The binder covered a largely nonpolar surface on a lamin tail domain-containing protein from Actinophytocola sp., where β-strands bearing leucine, valine and isoleucine are bordered by loops rich in glycine and proline.

The target sequence was: MRRVLALLGMAALAFLTVQPTASIAQSEPEAGPAIFGQPVINQVATRGPAGTLDQFIEIMNPSRTDAVDISGWLVQVYSSSNTLLQVMIIPEGTVLQPVGAGLPEDTFWTLASPAFTGGPVDQPGALVVDIPDNGGVALFNPGGAKIDGVAFSPGAFAALEGAPLVPQLASLDPLAPSYGRNIVGADANNNVADFKLLTRSPDTYN

The starting design, a 79-residue helical minibinder, was: MTKEELLKQLKEEMAALLDKVDDPEELKKALNKVQMKYLKKFEKLAGNNPAENFESAVDTAEVFYEVYQEYQERKKKKQ

Predicted complex (target, then binder):
Amino acid sequence: MRRVLALLGMAALAFLTVQPTASIAQSEPEAGPAIFGQPVINQVATRGPAGTLDQFIEIMNPSRTDAVDISGWLVQVYSSSNTLLQVMIIPEGTVLQPVGAGLPEDTFWTLASPAFTGGPVDQPGALVVDIPDNGGVALFNPGGAKIDGVAFSPGAFAALEGAPLVPQLASLDPLAPSYGRNIVGADANNNVADFKLLTRSPDTYN
Amino acid sequence: MTKEELLKQLKEEMAALLDKVDDPEELKKALNKVQMKYLKKFEKLAGNNPAENFESAVDTAEVFYEVYQEYQERKKKKQ
């Protein structure tokens, strides 16, 4: 029997060696500002030109100075009733370069459904559930700390930061919309302040 | 029921899907459904302990990918 453990075991070791130790605020109350330079959920599209399953999630390293190893980090999908729908794992060897250190795609990591029409992504077909239009997405490090989250209703409160966004409208699907951060590297821990509906841009700035 | 017994049941239930589902995308959906079912069972056992719930998320994801890797190996042998 082949062991999935080998994949996660290597990821666990990498976690211990690259994570900064001055991260107390990243797992604690909303009152503290987001620590610039920690990975964020940069975009989530719960719909697209091909309909409700044309979905992707993008993670970004907003640091201008430090690479970050996100191997073994978890990306979790929640319903509007706060039901966990899926857990995705970032593969071993996934290191995001700082903004401006190289090609834009080196700074991002994308996970998508099999139905995604937005072009090449890093983990195609990783997303096997429908992210509900009124659900949410959360990012966790290997120590179990929630690093970031975005919710499209108050009911997805495991993913919520501050005030929630609203669901993407099906009428906009032909425009290939995505909720993306409106200021690169800024994270106020408030979804309505931090995200804006934009044209999706996998693996590059927007 | 113990955590070890729950893990054994999870492994058996996911492995059984290999004989029932041929399509890779439908298999991944079925594995995910079983994983979510067992995460609820682990939560009840752990009494809402966040560290234990996270470990169960990792443990159950490992079983998922182990079973999917076995599916891929079987598919290669059938080629």

All structures and outcomes described here were computed, and none was measured in a laboratory.

On the binder's second helix, E25 rested against target P114. K28 and N32 hydrogen-bonded to the target backbone at G125 and L85, respectively, and both touched target V128, while M36 lay along target L84, L85 and Q86. On the third helix, F54 met target L74, P142 and G144, and A61 met target I89. Each candidate was made from the best design so far, called the parent, and compared with it.

The first candidate carried V58H, replacing a third-helix valine that only grazed target L74. The replacement was predicted to make a far better binder, and this design became the parent. The pose shifted, with H58 lying against target I89 and binder A57 meeting target V87. The larger ring probably helped seat the helix on the strands.

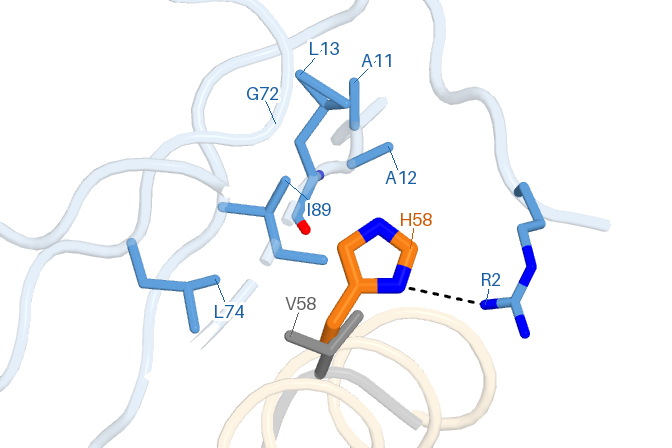
V58H near target G72, L74 and I89, with the old side chain in gray, the new one in orange and target residues in blue. Throughout, dashed lines are the polar contacts of just the one model drawn; a bond that most other predictions lack is treated as absent in the text.

M36I replaced the methionine lying along target L84, L85 and Q86. In silico, it looked like a large downgrade. I36 retained only L85, and in the shifted pose binder A57 left target V87, although binder Q35 gained a hydrogen bond to the V87 backbone and binder Y65 reached target P91. A shorter, branched side chain may have followed the surface less well in this setting.

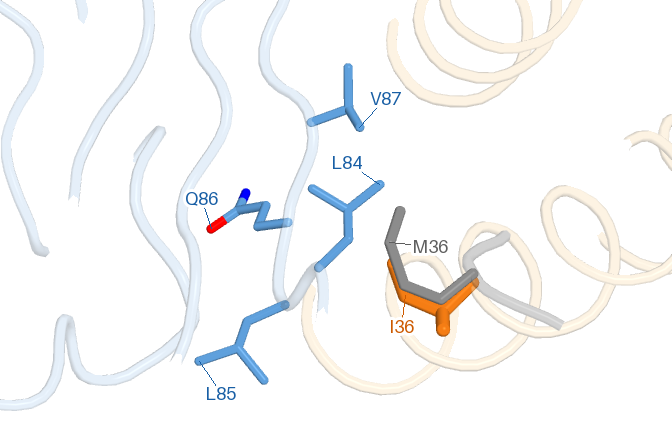
M36I beside target L84, L85, Q86 and V87.

K28R/A51R/S56T/E62M altered the lysine that engaged target G125 and V128, together with third-helix residues that had no stable contact (A51, S56) or just brushed target I89 (E62). The variant was predicted to bind far worse. It could not be placed reliably on the target, and no single replacement could be blamed.

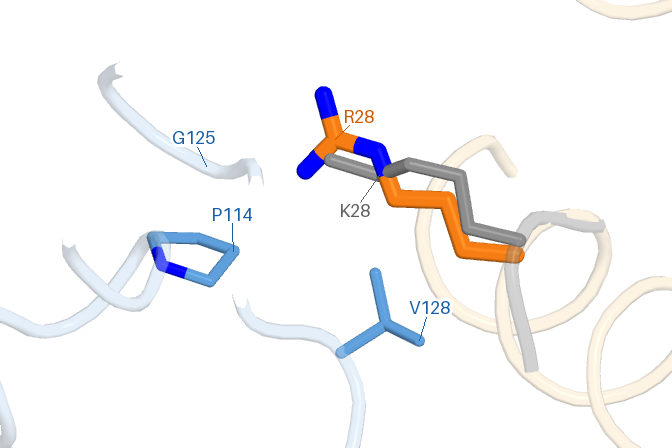
K28R, overlaid on the parent's pose, near target P114, G125 and V128.

F54V replaced the ring nestled among target L74, F140, N141, P142 and G144. Relative to the parent, it made a poorer binder in the prediction. The pose moved and valine held only F140 and G144, suggesting that it was too small to span from the strand to the loop.

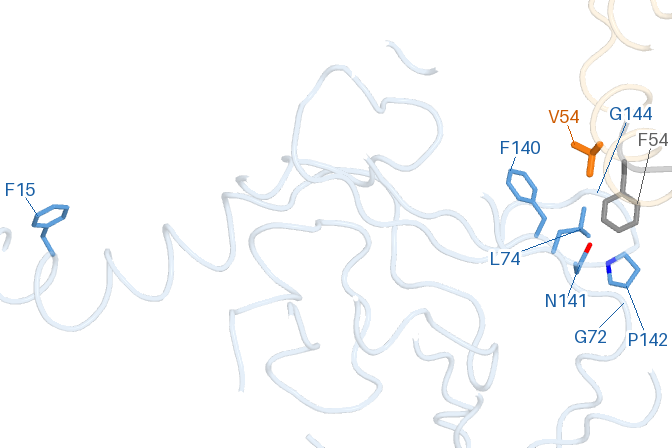
F54V among target L74, F140, N141, P142 and G144.

K40I/F54I/A61Y/Y65T changed the same phenylalanine, the alanine against target I89, and K40 and Y65, which had no lasting contact. The computed result was a severe downgrade, with no dependable pose. Loss of the ring or crowding at position 61 could have contributed, but the effects were not separable.

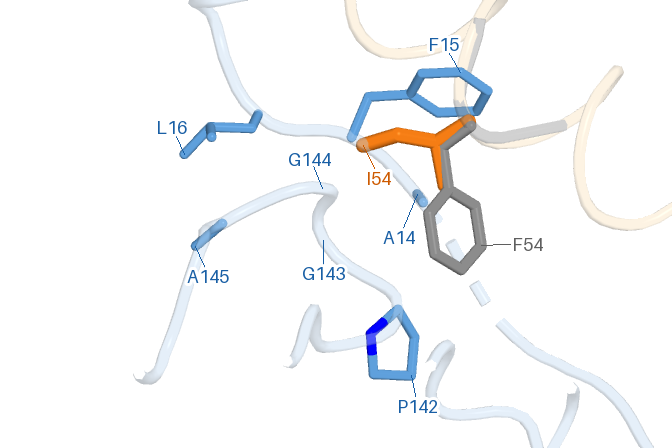
F54I, overlaid on the parent's pose, near target F15, P142, G143 and G144.

E55D shortened a third-helix glutamate that had no steady partner on the target. The variant was expected to bind about as well, and the parent was retained. Although the pose shifted, aspartate found no partner either, so side-chain length appeared to matter little.

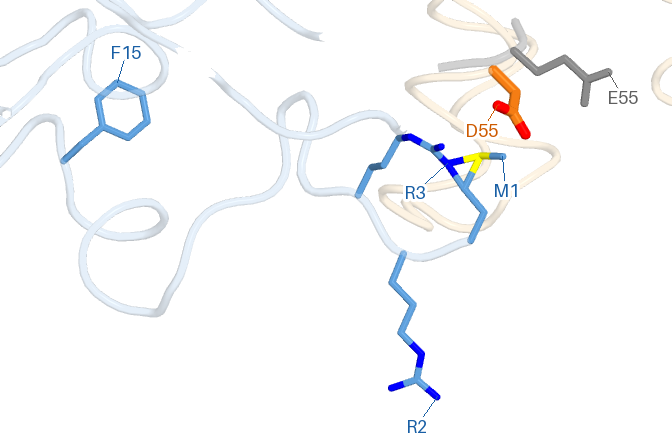
E55D with target M1, R2, R3 and F15.

E55Q exchanged the same unpartnered glutamate for its neutral amide. This was predicted to make a poorer binder than the parent. Q55 made no stable contact, but the pose changed and binder H58 came away from target I89. The contacts did not reveal why a replacement here should have that effect.

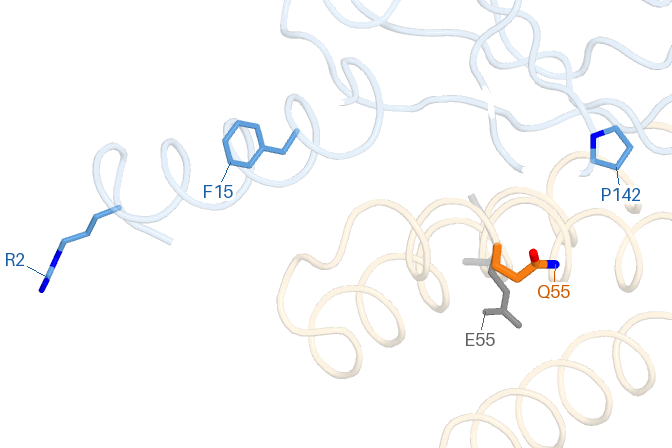
E55Q with target R2, F15 and P142.

A57I enlarged the third-helix alanine facing target V87. It looked like an upgrade in silico and became the parent. I57 stayed on V87, plausibly covering the nonpolar strand more fully, and the binder resettled. Its K29 reached target V128, its F54 traded target N141 for G143, and its H58 hydrogen-bonded to the backbone of target G72, while both H58 and A61 drew back from target I89.

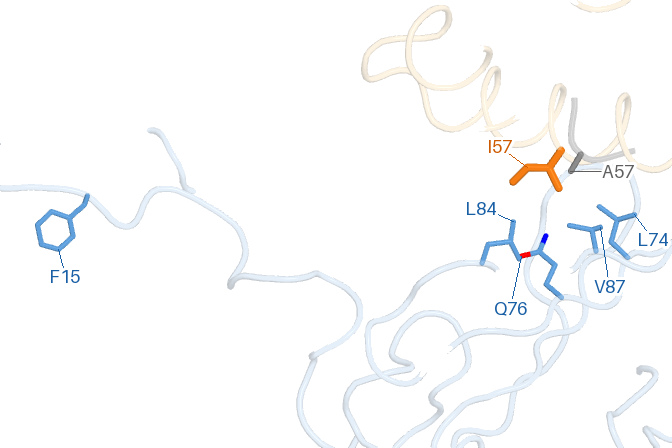
A57I near target L74, Q76, L84 and V87.

H58V restored valine in place of the histidine, which now bonded to target G72 and leaned on target L74 and P142. The variant was predicted to bind about as well and was not adopted. V58 merely skimmed L74 and P142, binder F54 lost target G143, and binder A61 regained target I89. With I57 present, the helix may have depended less on histidine than before.

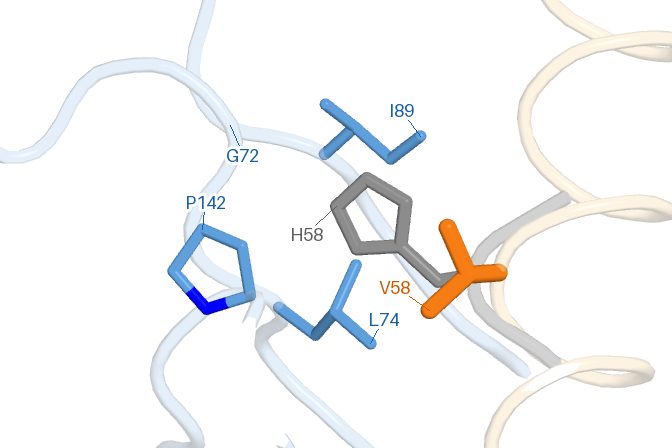
H58V among target G72, L74, I89 and P142.

M36I was then applied to this parent, whose methionine touched target L84 and L85. The model indicated a much poorer binder. Isoleucine again kept only L85, while binder K28 and K29 lost target V128 and binder F54 lost target P142. Reduced reach at position 36 may have loosened both helices.

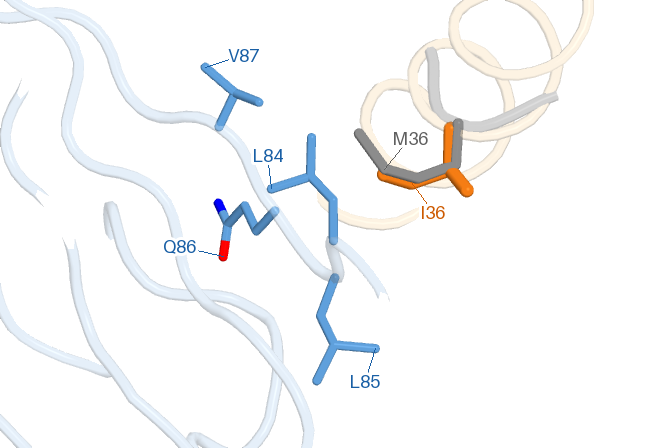
M36I alongside target L84, L85, Q86 and V87.

A61G removed a methyl group in slight contact with target L74, V87 and I89. In silico this was a major downgrade, and no convincing pose emerged. Glycine may have destabilized the helix as well as leaving a gap over the strands.

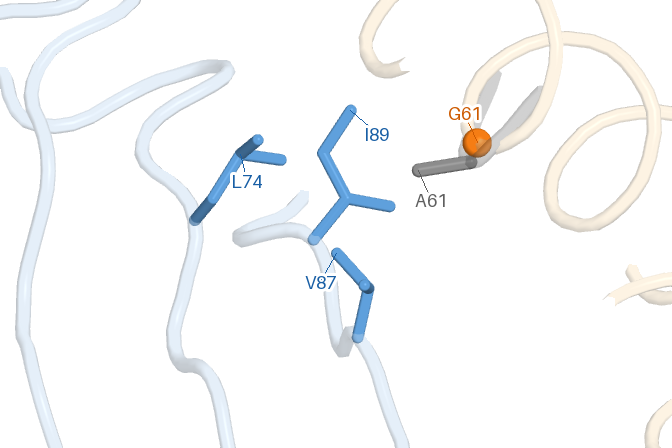
A61G, overlaid on the parent's pose, near target L74, V87 and I89.

E62L replaced the glutamate at the fringe of target I89. The variant was expected to bind about as well, leaving the parent in place. Leucine settled against I89, but binder H58 lost target P142, and the two changes may have cancelled.

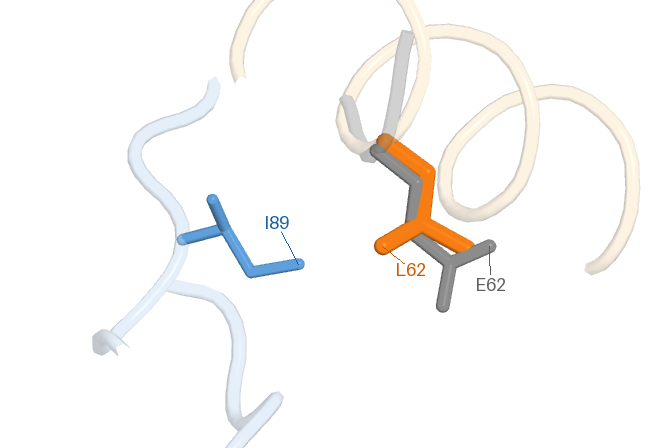
E62L beside target I89.

E62Q placed an amide at the same peripheral site near target I89. It was predicted to make a poorer binder. Glutamine also lay against I89, while binder K29 lost target V128. Reaching I89 from here was apparently not enough, and a polar group may have suited it less well than leucine.

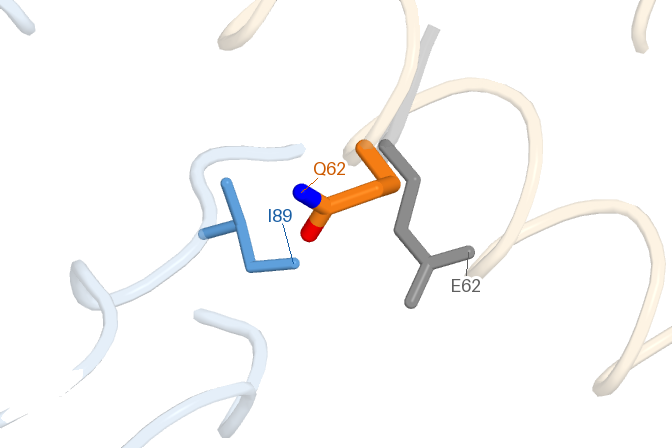
E62Q beside target I89.

K28N replaced the lysine that bonded to the backbone of target G125 and lay across target V128. The computed outcome was a steep downgrade. Asparagine preserved both interactions, yet binder K29 lost V128 and binder M36 lost target L84. Making the bond with a shorter side chain may have pulled the second helix out of position.

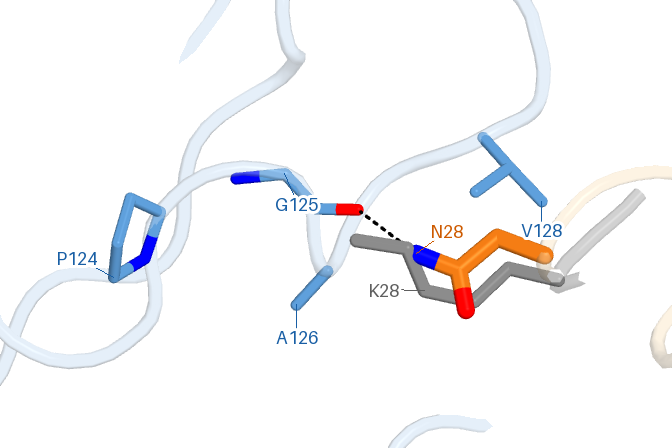
K28N near target P124, G125, A126 and V128.

K28S put a serine in place of that lysine at target G125 and V128. The variant was predicted to bind worse, though the fall was smaller than with asparagine. Serine touched V128 without the hydrogen bond. Binder K29 and M36 suffered the same losses as before, while binder H58 and A61 gained target I89. Both results suggested that length mattered at position 28.

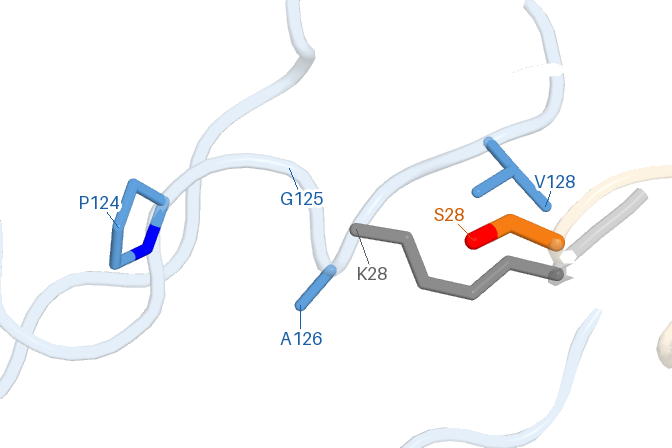
K28S near target P124, G125, A126 and V128.

L27F/K28L/M36F/H58V changed L27, which had no regular target contact, along with the residues engaging target G125 and V128 (K28), L84 and L85 (M36), and G72, L74 and P142 (H58). Together they made a far poorer binder in the prediction, with no trustworthy pose. H58V had been tolerated alone, which cast suspicion on the second-helix replacements or on the combination.

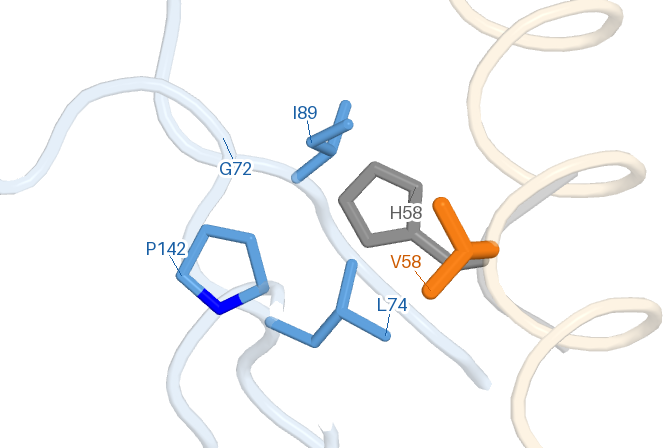
H58V, overlaid on the parent's pose, near target G72, L74, I89 and P142.

Q72L replaced a third-helix glutamine that lay away from the target. It looked like an upgrade in silico and became the parent. Leucine made no stable contact either, so the interface offered no explanation, although leucine's preference for helices might have steadied the binder itself.

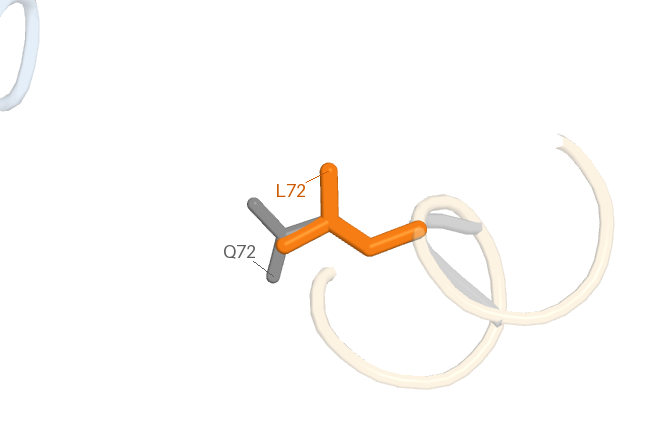
Q72L, with the earlier binder overlaid on the new pose and no target residue near enough to draw.

K28Q/V34I/M36I/E55K changed the lysine at target G125 and V128, the methionine on target L84 and L85, and V34 and E55, which lacked steady contacts. The variant was predicted to bind better and was kept. Q28 preserved the lysine's interactions, I36 touched only L85, and I34 and K55 found no lasting partner. In the shifted pose, binder Q35 lay against target V87 and bonded to its backbone, and binder A61 returned to target I89. No replacement could be credited individually. M36I had fared badly alone, once even with the Q35 bond present, so its effect seemed to depend on the surrounding sequence.

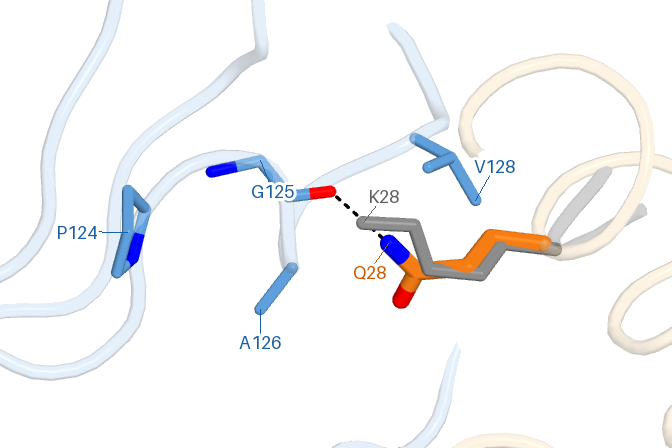
K28Q near target P124, G125, A126 and V128.

This candidate was the best overall, differing from the start by K28Q/V34I/M36I/E55K/A57I/V58H/Q72L. It had a confidently modelled interface and was predicted to bind far better than the starting design.

Its sequence was: MTKEELLKQLKEEMAALLDKVDDPEELQKALNKIQIKYLKKFEKLAGNNPAENFKSIHDTAEVFYEVYQEYLERKKKKQ

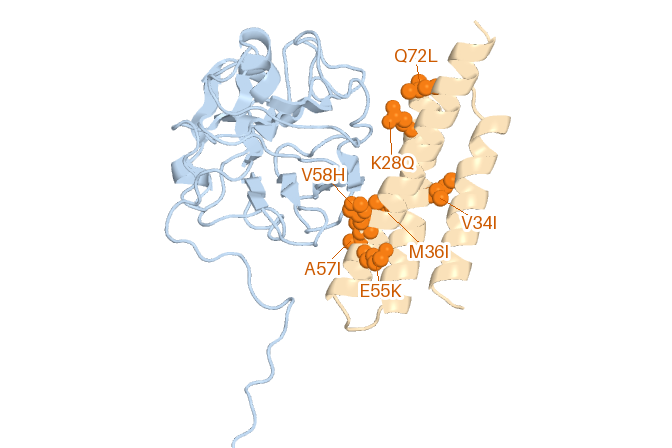
The final complex, with the target in pale blue, the binder in pale orange and side chains that differ from the start as orange spheres.

Taken together, the predictions favored a binder that covered the nonpolar strands with its third helix. This called for a large ring at position 54 between target L74 and the F140–G144 segment, isoleucine at 57 on target V87, and alanine at 61 against target I89, with binder Y65 extending to target P91. Histidine at 58 supplied a bond to target G72, although valine served about as well once I57 was present.

From the second helix, the predictions favored polar side chains bonding to exposed target backbone: a long lysine or glutamine at 28 for G125, N32 for L85 and, in the best design, Q35 for V87. Position 36 suited a nonpolar residue on target L85, with methionine preferred except where isoleucine arrived with its accompanying replacements. Away from the interface, leucine was favored at binder position 72. The replacements to avoid, by these predictions, were short side chains at 28, valine at 54, glycine at 61, glutamine at 55 or 62, and M36I on its own.